User: The target is a cyanobacterial maturation protease for nickel-type superoxide dismutase, and the binder is a nanobody.

Target sequence: MVLWLLRQRRRFRVVGASMLPLLEPGVEVLIDPSAYRQQRPQPGDLVVADHPRQPGLLLIKWVVYVDADGCFLQGLNAMESTDSRKFGLVPWAGLVGQVVCRLP

Starting nanobody: QVQLQESGGGLVQSGGSLRLSCAASRNISSFLIMGWYRQAPGNQRELVASISSDGSTAYVDSVKGRFTISRDIAENTVYLQMNSLNPEDTAVYYCKGTELRRLRLYEYWGKGTQVTVSS

Structure prediction before any mutation:
Amino acid sequence: MVLWLLRQRRRFRVVGASMLPLLEPGVEVLIDPSAYRQQRPQPGDLVVADHPRQPGLLLIKWVVYVDADGCFLQGLNAMESTDSRKFGLVPWAGLVGQVVCRLP
Amino acid sequence: QVQLQESGGGLVQSGGSLRLSCAASRNISSFLIMGWYRQAPGNQRELVASISSDGSTAYVDSVKGRFTISRDIAENTVYLQMNSLNPEDTAVYYCKGTELRRLRLYEYWGKGTQVTVSS
Repeated sequence: MVLWLLRQRRRFRVVGASMLPLLEPGVEVLIDPSAYRQQRPQPGDLVVADHPRQPGLLLIKWVVYVDADGCFLQGLNAMESTDSRKFGLVPWAGLVGQVVCRLP
Repeated sequence: QVQLQESGGGLVQSGGSLRLSCAASRNISSFLIMGWYRQAPGNQRELVASISSDGSTAYVDSVKGRFTISRDIAENTVYLQMNSLNPEDTAVYYCKGTELRRLRLYEYWGKGTQVTVSS
């Protein structure tokens, strides 16, 4: 059970200022990559996702709304966020996982 | 659940000042960030100024030096002091608050207050 839980968690280091003041650049968060295998995200969830137009670029944002094709994601810091206001919905396949906690 | 109520808008001559207030129905210390946005006719709603839970502030370039965001935690109120107003500042001004509860972010908006700057 403990190994199963550790195997299901993934670290993500925050880059950029888009989630200030909640998440400072360089802070690590723990994500659950299985969070959305059997259910869709809800508005308000904090997620890590693939950038829909730059393969390999990971984003950390929060879910503003969802529709049939994916999630509309935004950063908390409007001054420093490039998000769905620029590149549109993030498809379901682009979701990497749900943020479950901040690491010290 | 959270209600934000703006006040202090009105008609003012160019070069004048106004102070907007945003009263919250909940303790504003629980918000990660609060801010003022504005929307002129035909435009999208845009950030004007924000204040974070640690008291740090940010402004868009067009209002730096003229506008000041502040808060009074005891009164559960966020303010926008607007000096040296010009007609381009004419818009509906909205208060926004964002809080984290149980690992979810929630946004709340006020209904807006009209600011009109005559030349």

What is the site like?

Expert: It combines target strand residues, including G44, D45, L46 and W62, with loop residues such as P21, L22, L76 and M79. Numbering is sequential along each chain, with no antibody scheme. Every structure and outcome here is computed, not measured.

User: What happens with the binder replacements T to Y at position 98, L to P at 105 and E to S at 107?

Expert: In CDR3, T98 touches target L76 and E107 touches W62, while L105 lies against L46 and W62 and makes a backbone hydrogen bond with G44. The mutant comes out far behind in the prediction, with no reliable pose. Proline cannot donate a backbone hydrogen bond, though any of the replacements could be responsible.

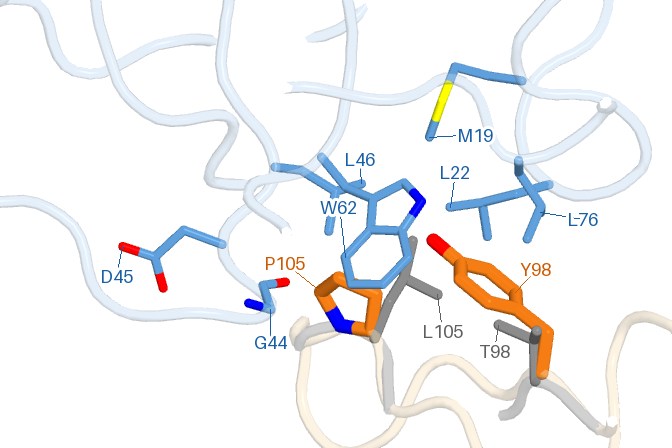
L to P at 105 and T to Y at 98, overlaid on the earlier pose near target G44, W62 and L76, with old side chains gray, new ones orange and target residues blue. Dashes in these pictures mark polar contacts in a single prediction; the discussion ignores those that don't recur across predictions.

User: And R to Y at position 104?

Expert: Binder R104 forms a salt bridge with target D45, hydrogen-bonds to Q42 and touches G44. Predicted binding is much weaker, and the placement becomes uncertain. Tyrosine probably cannot substitute for the positive charge beside D45.

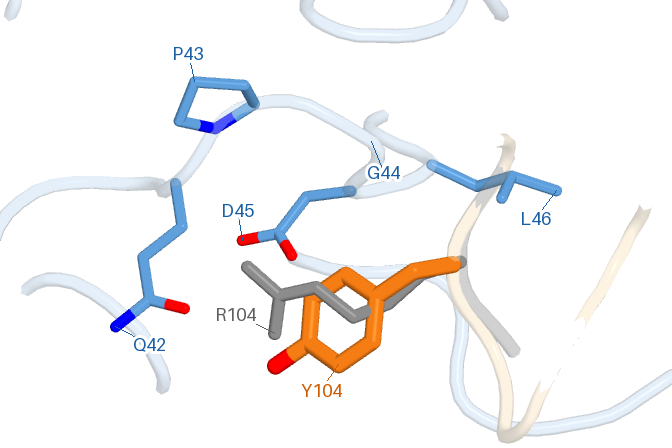
R to Y at 104, overlaid near target Q42 and D45.

User: What about L to V at position 32, S to K at 52 and R to I at 104?

Expert: L32 in CDR1 contacts target L22 and L76, S52 in CDR2 contacts P21, and R104 pairs with D45. The predicted effect is strongly negative, with no dependable binding mode. Losing the charge pair may contribute.

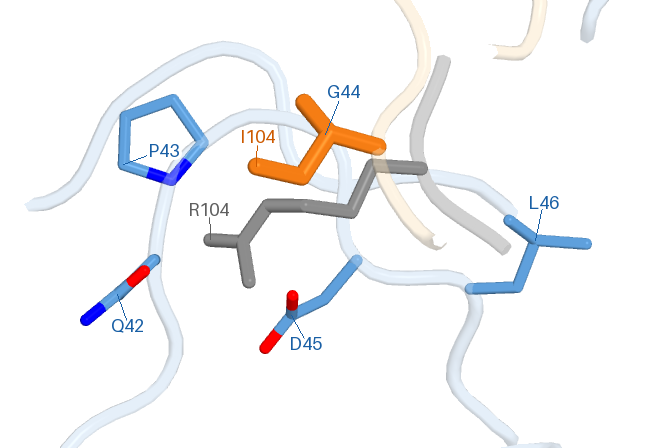
R to I at 104, overlaid near target Q42 and D45.

User: Y to R at position 59, with T to G at 98?

Expert: Y59 in CDR2 grazes target M79, and T98 rests on L76. This mutant underperforms badly in silico and has no settled pose. Glycine leaves nothing to cover L76, but its share is unknown.

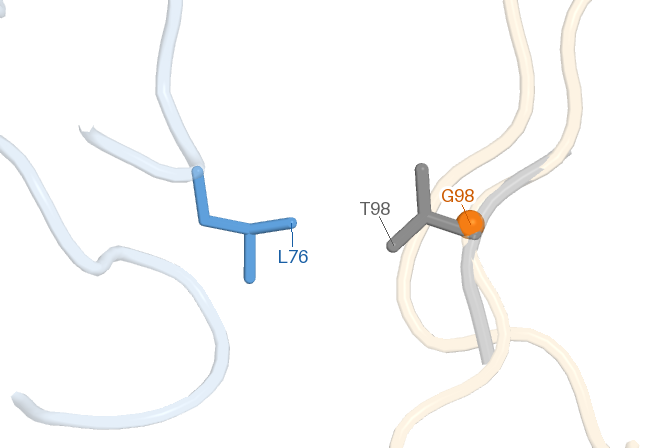
T to G at 98, overlaid near target L76.

User: L to P at position 100 and L to V at 103?

Expert: Both CDR3 leucines only brush the target, L100 at L22 and L46, and L103 at G44, L46 and V100. The pair is expected to reduce affinity sharply, and no trustworthy pose emerges. Such light contacts hardly explain that; proline may distort the loop.

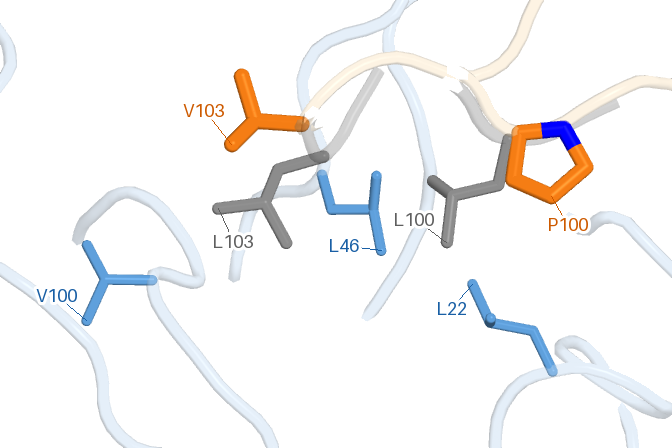
L to P at 100 and L to V at 103, overlaid near target L22, L46 and V100.

User: Suppose L to V at position 32 joins Y to R at 59 and R to G at 104.

Expert: L32 meets target L22 and L76, Y59 skims M79, and R104 pairs with D45. Predicted binding is far weaker, with no clear placement. A shorter hydrophobic side chain and a missing salt bridge could both matter.

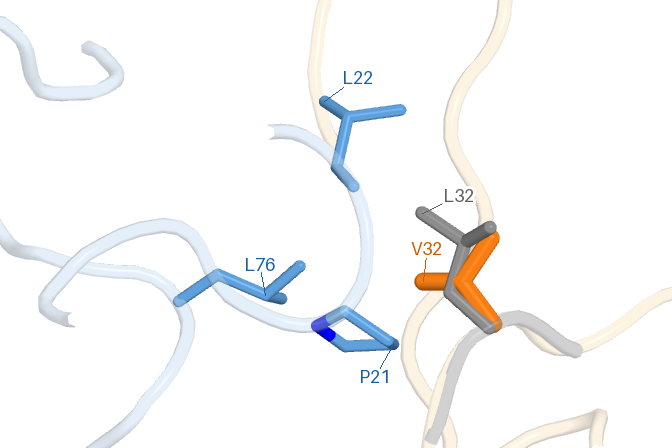
L to V at 32, overlaid near target P21, L22 and L76.

User: And just L to F at position 32?

Expert: L32 nestles against target L22 and L76. The mutant falls far behind in the prediction and lacks a credible pose. Phenylalanine is hydrophobic too, so the position probably depends on leucine's size and shape.

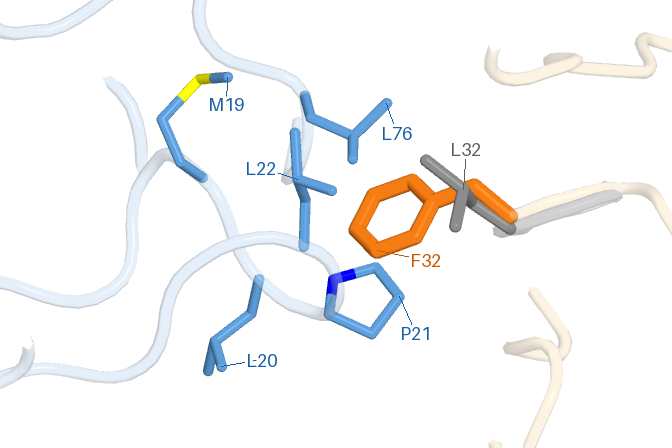
L to F at 32, overlaid near target P21, L22 and L76.

User: L to Q at position 32, S to A at 52 and L to Y at 105?

Expert: L32 touches target L22 and L76, S52 touches P21, and L105 touches G44, L46 and W62. The predicted effect is heavily negative, leaving the pose unresolved. Polar glutamine and bulky tyrosine may both suit these greasy spots poorly.

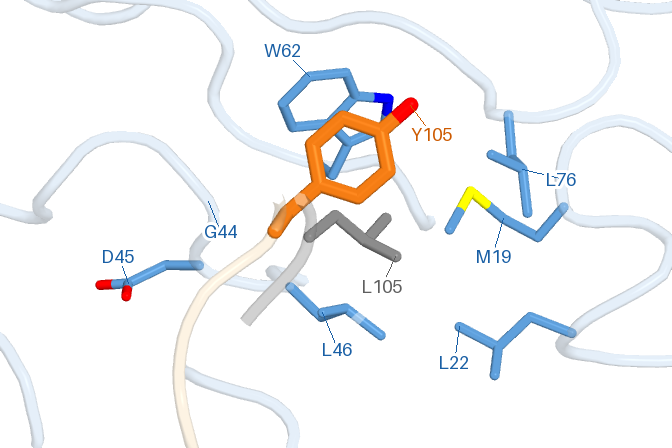
L to Y at 105, overlaid near target G44, L46 and W62.

User: I to T at position 33, with R to P at 104?

Expert: I33 in CDR1 leans on target L76, and R104 engages Q42, G44 and D45. In silico, the mutant greatly underperforms, without a convincing pose. Proline removes the charge and may disturb the neighboring backbone bond, while threonine offers less hydrophobic surface.

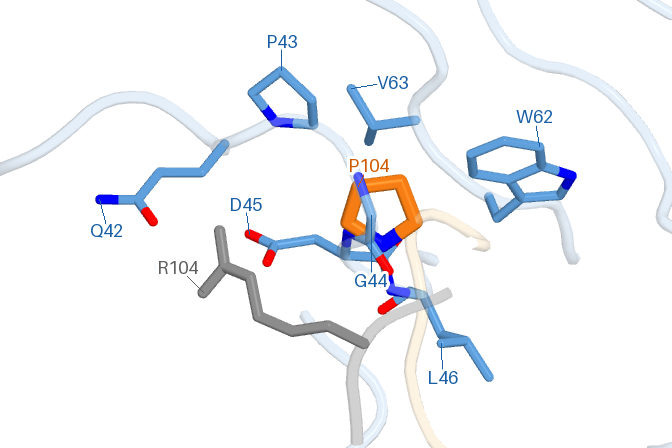
R to P at 104, overlaid near target G44 and D45.

User: R to G at position 102?

Expert: R102 in CDR3 has no lasting contact with the target. The mutant comes out ahead in the prediction and becomes the running best. G102 makes no steady contact either, but binder L32 now reaches target P21. Glycine may let the loop settle more easily.

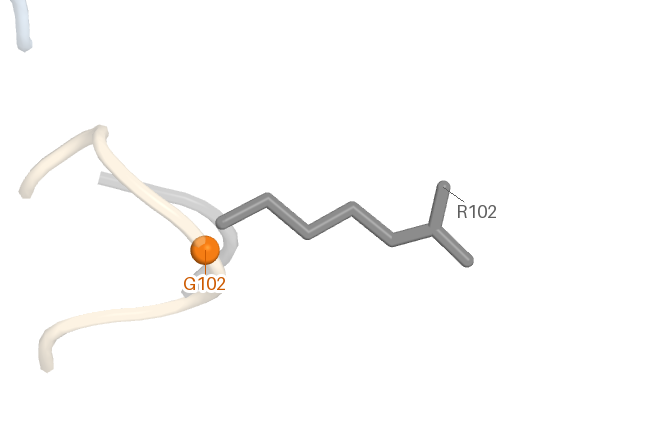
R to G at 102, with no target residue close enough to draw.

User: S to I at position 30?

Expert: S30 in CDR1 makes no consistent target contact. Predicted binding is essentially unchanged, so the running best stays. I30 also remains off the interface, which probably explains this, although binder L32 loses its contact with target P21.

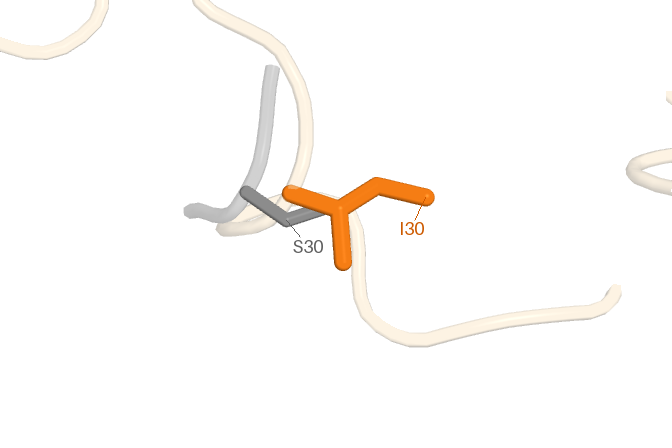
S to I at 30, with no target residue close enough to draw.

User: A to S at position 58, T to I at 98 and E to Q at 107?

Expert: A58 in CDR2 grazes target M79, T98 contacts L76, and E107 contacts W62. Together they are expected to enhance affinity, and all are carried forward. Each keeps its partner, while target L76 gains binder L105 and loses L32. Isoleucine's greasier surface or neutral glutamine beside tryptophan may help, but neither is isolated.

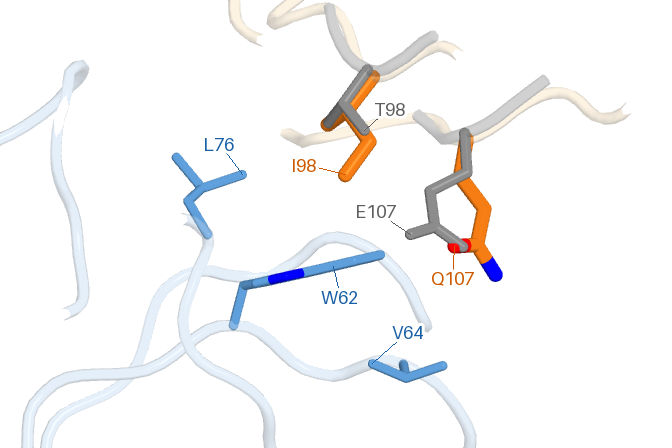
T to I at 98 and E to Q at 107, near target W62, V64 and L76.

User: Y to P at position 59, I to R at 98 and R to D at 104?

Expert: Y59 brushes target M79, I98 sits on L76, and R104 contacts Q42 through D45. Predicted binding is much weaker than for the running best, and the pose is indeterminate. Aspartate likely repels D45, and arginine is a poor match for L76.

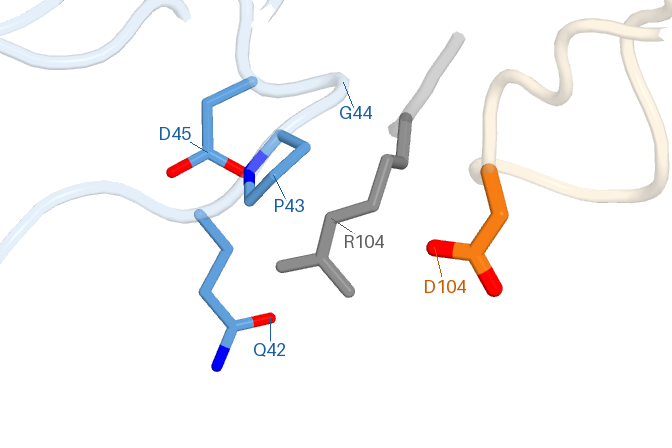
R to D at 104, overlaid near target Q42 and D45.

User: S to I at position 30, with L to G at 100?

Expert: S30 has no steady partner, and L100 skims target L22 and L46. This mutant outperforms the running best in silico and replaces it. Neither new residue holds a contact, but binder L32 regains target L76, S58 settles on M79 and L103 on L46. Binder S52 leaves P21, and R104 lies less closely against Q42 and P43. Since I30 alone was neutral in an earlier design, glycine easing the loop is the likelier cause.

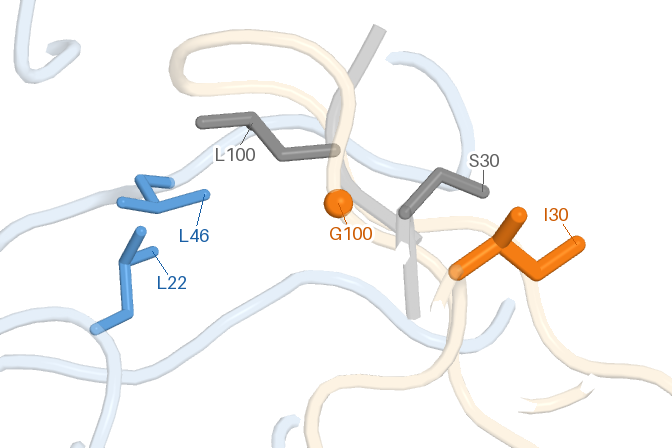
S to I at 30 and L to G at 100, with target L22 and L46.

User: I to V at position 33?

Expert: I33 now touches target P21 and L76. The predicted effect is neutral, and isoleucine stays. V33 keeps L76 but not P21, which binder S52 picks up, perhaps compensating.

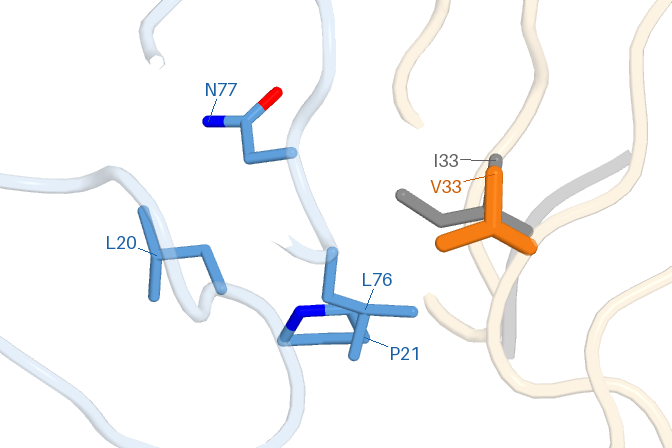
I to V at 33, near target P21 and L76.

User: I to L at position 98?

Expert: I98 rests against target L76. The mutant comes out far behind in the prediction. L98 touches both L76 and W62, but binder L32 loses L76 and R104 loses G44. Threonine and isoleucine both branch next to the backbone, and leucine's different shape may displace its neighbors.

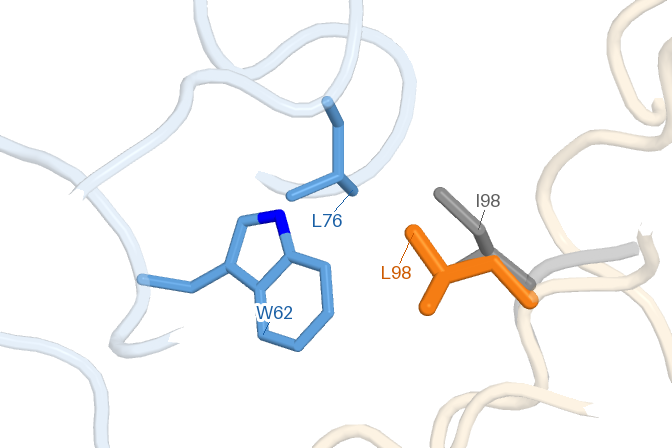
I to L at 98, near target W62 and L76.

User: Which design is best overall, and what does this target want?

Expert: The best carries I30, S58, I98, G100, G102 and Q107. Its predicted binding is much stronger than the start's, with a confidently modelled interface.

Final nanobody: QVQLQESGGGLVQSGGSLRLSCAASRNISIFLIMGWYRQAPGNQRELVASISSDGSTSYVDSVKGRFTISRDIAENTVYLQMNSLNPEDTAVYYCKGIEGRGLRLYQYWGKGTQVTVSS

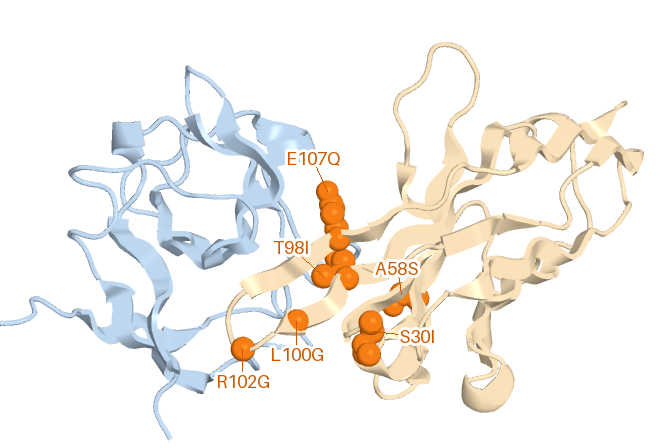
The final complex, target pale blue and binder pale orange, with changed side chains as orange spheres.

The predictions favor aliphatic side chains around target P21, L22 and L76: leucine at binder position 32, isoleucine or valine at 33, and isoleucine at 98. In CDR3, they favor R104 pairing with target D45, L105 bonding to the G44 backbone while covering L46 and W62, and L103 against L46 and V99 to C101. Binder Q107 lies on target W62, and L47, S58 and V60 surround M79. Glycine appears to suit binder positions 100 and 102.

They argue against phenylalanine at 32, leucine at 98 and giving up arginine at 104. Prolines in CDR3 also look risky, though they appear only alongside other replacements.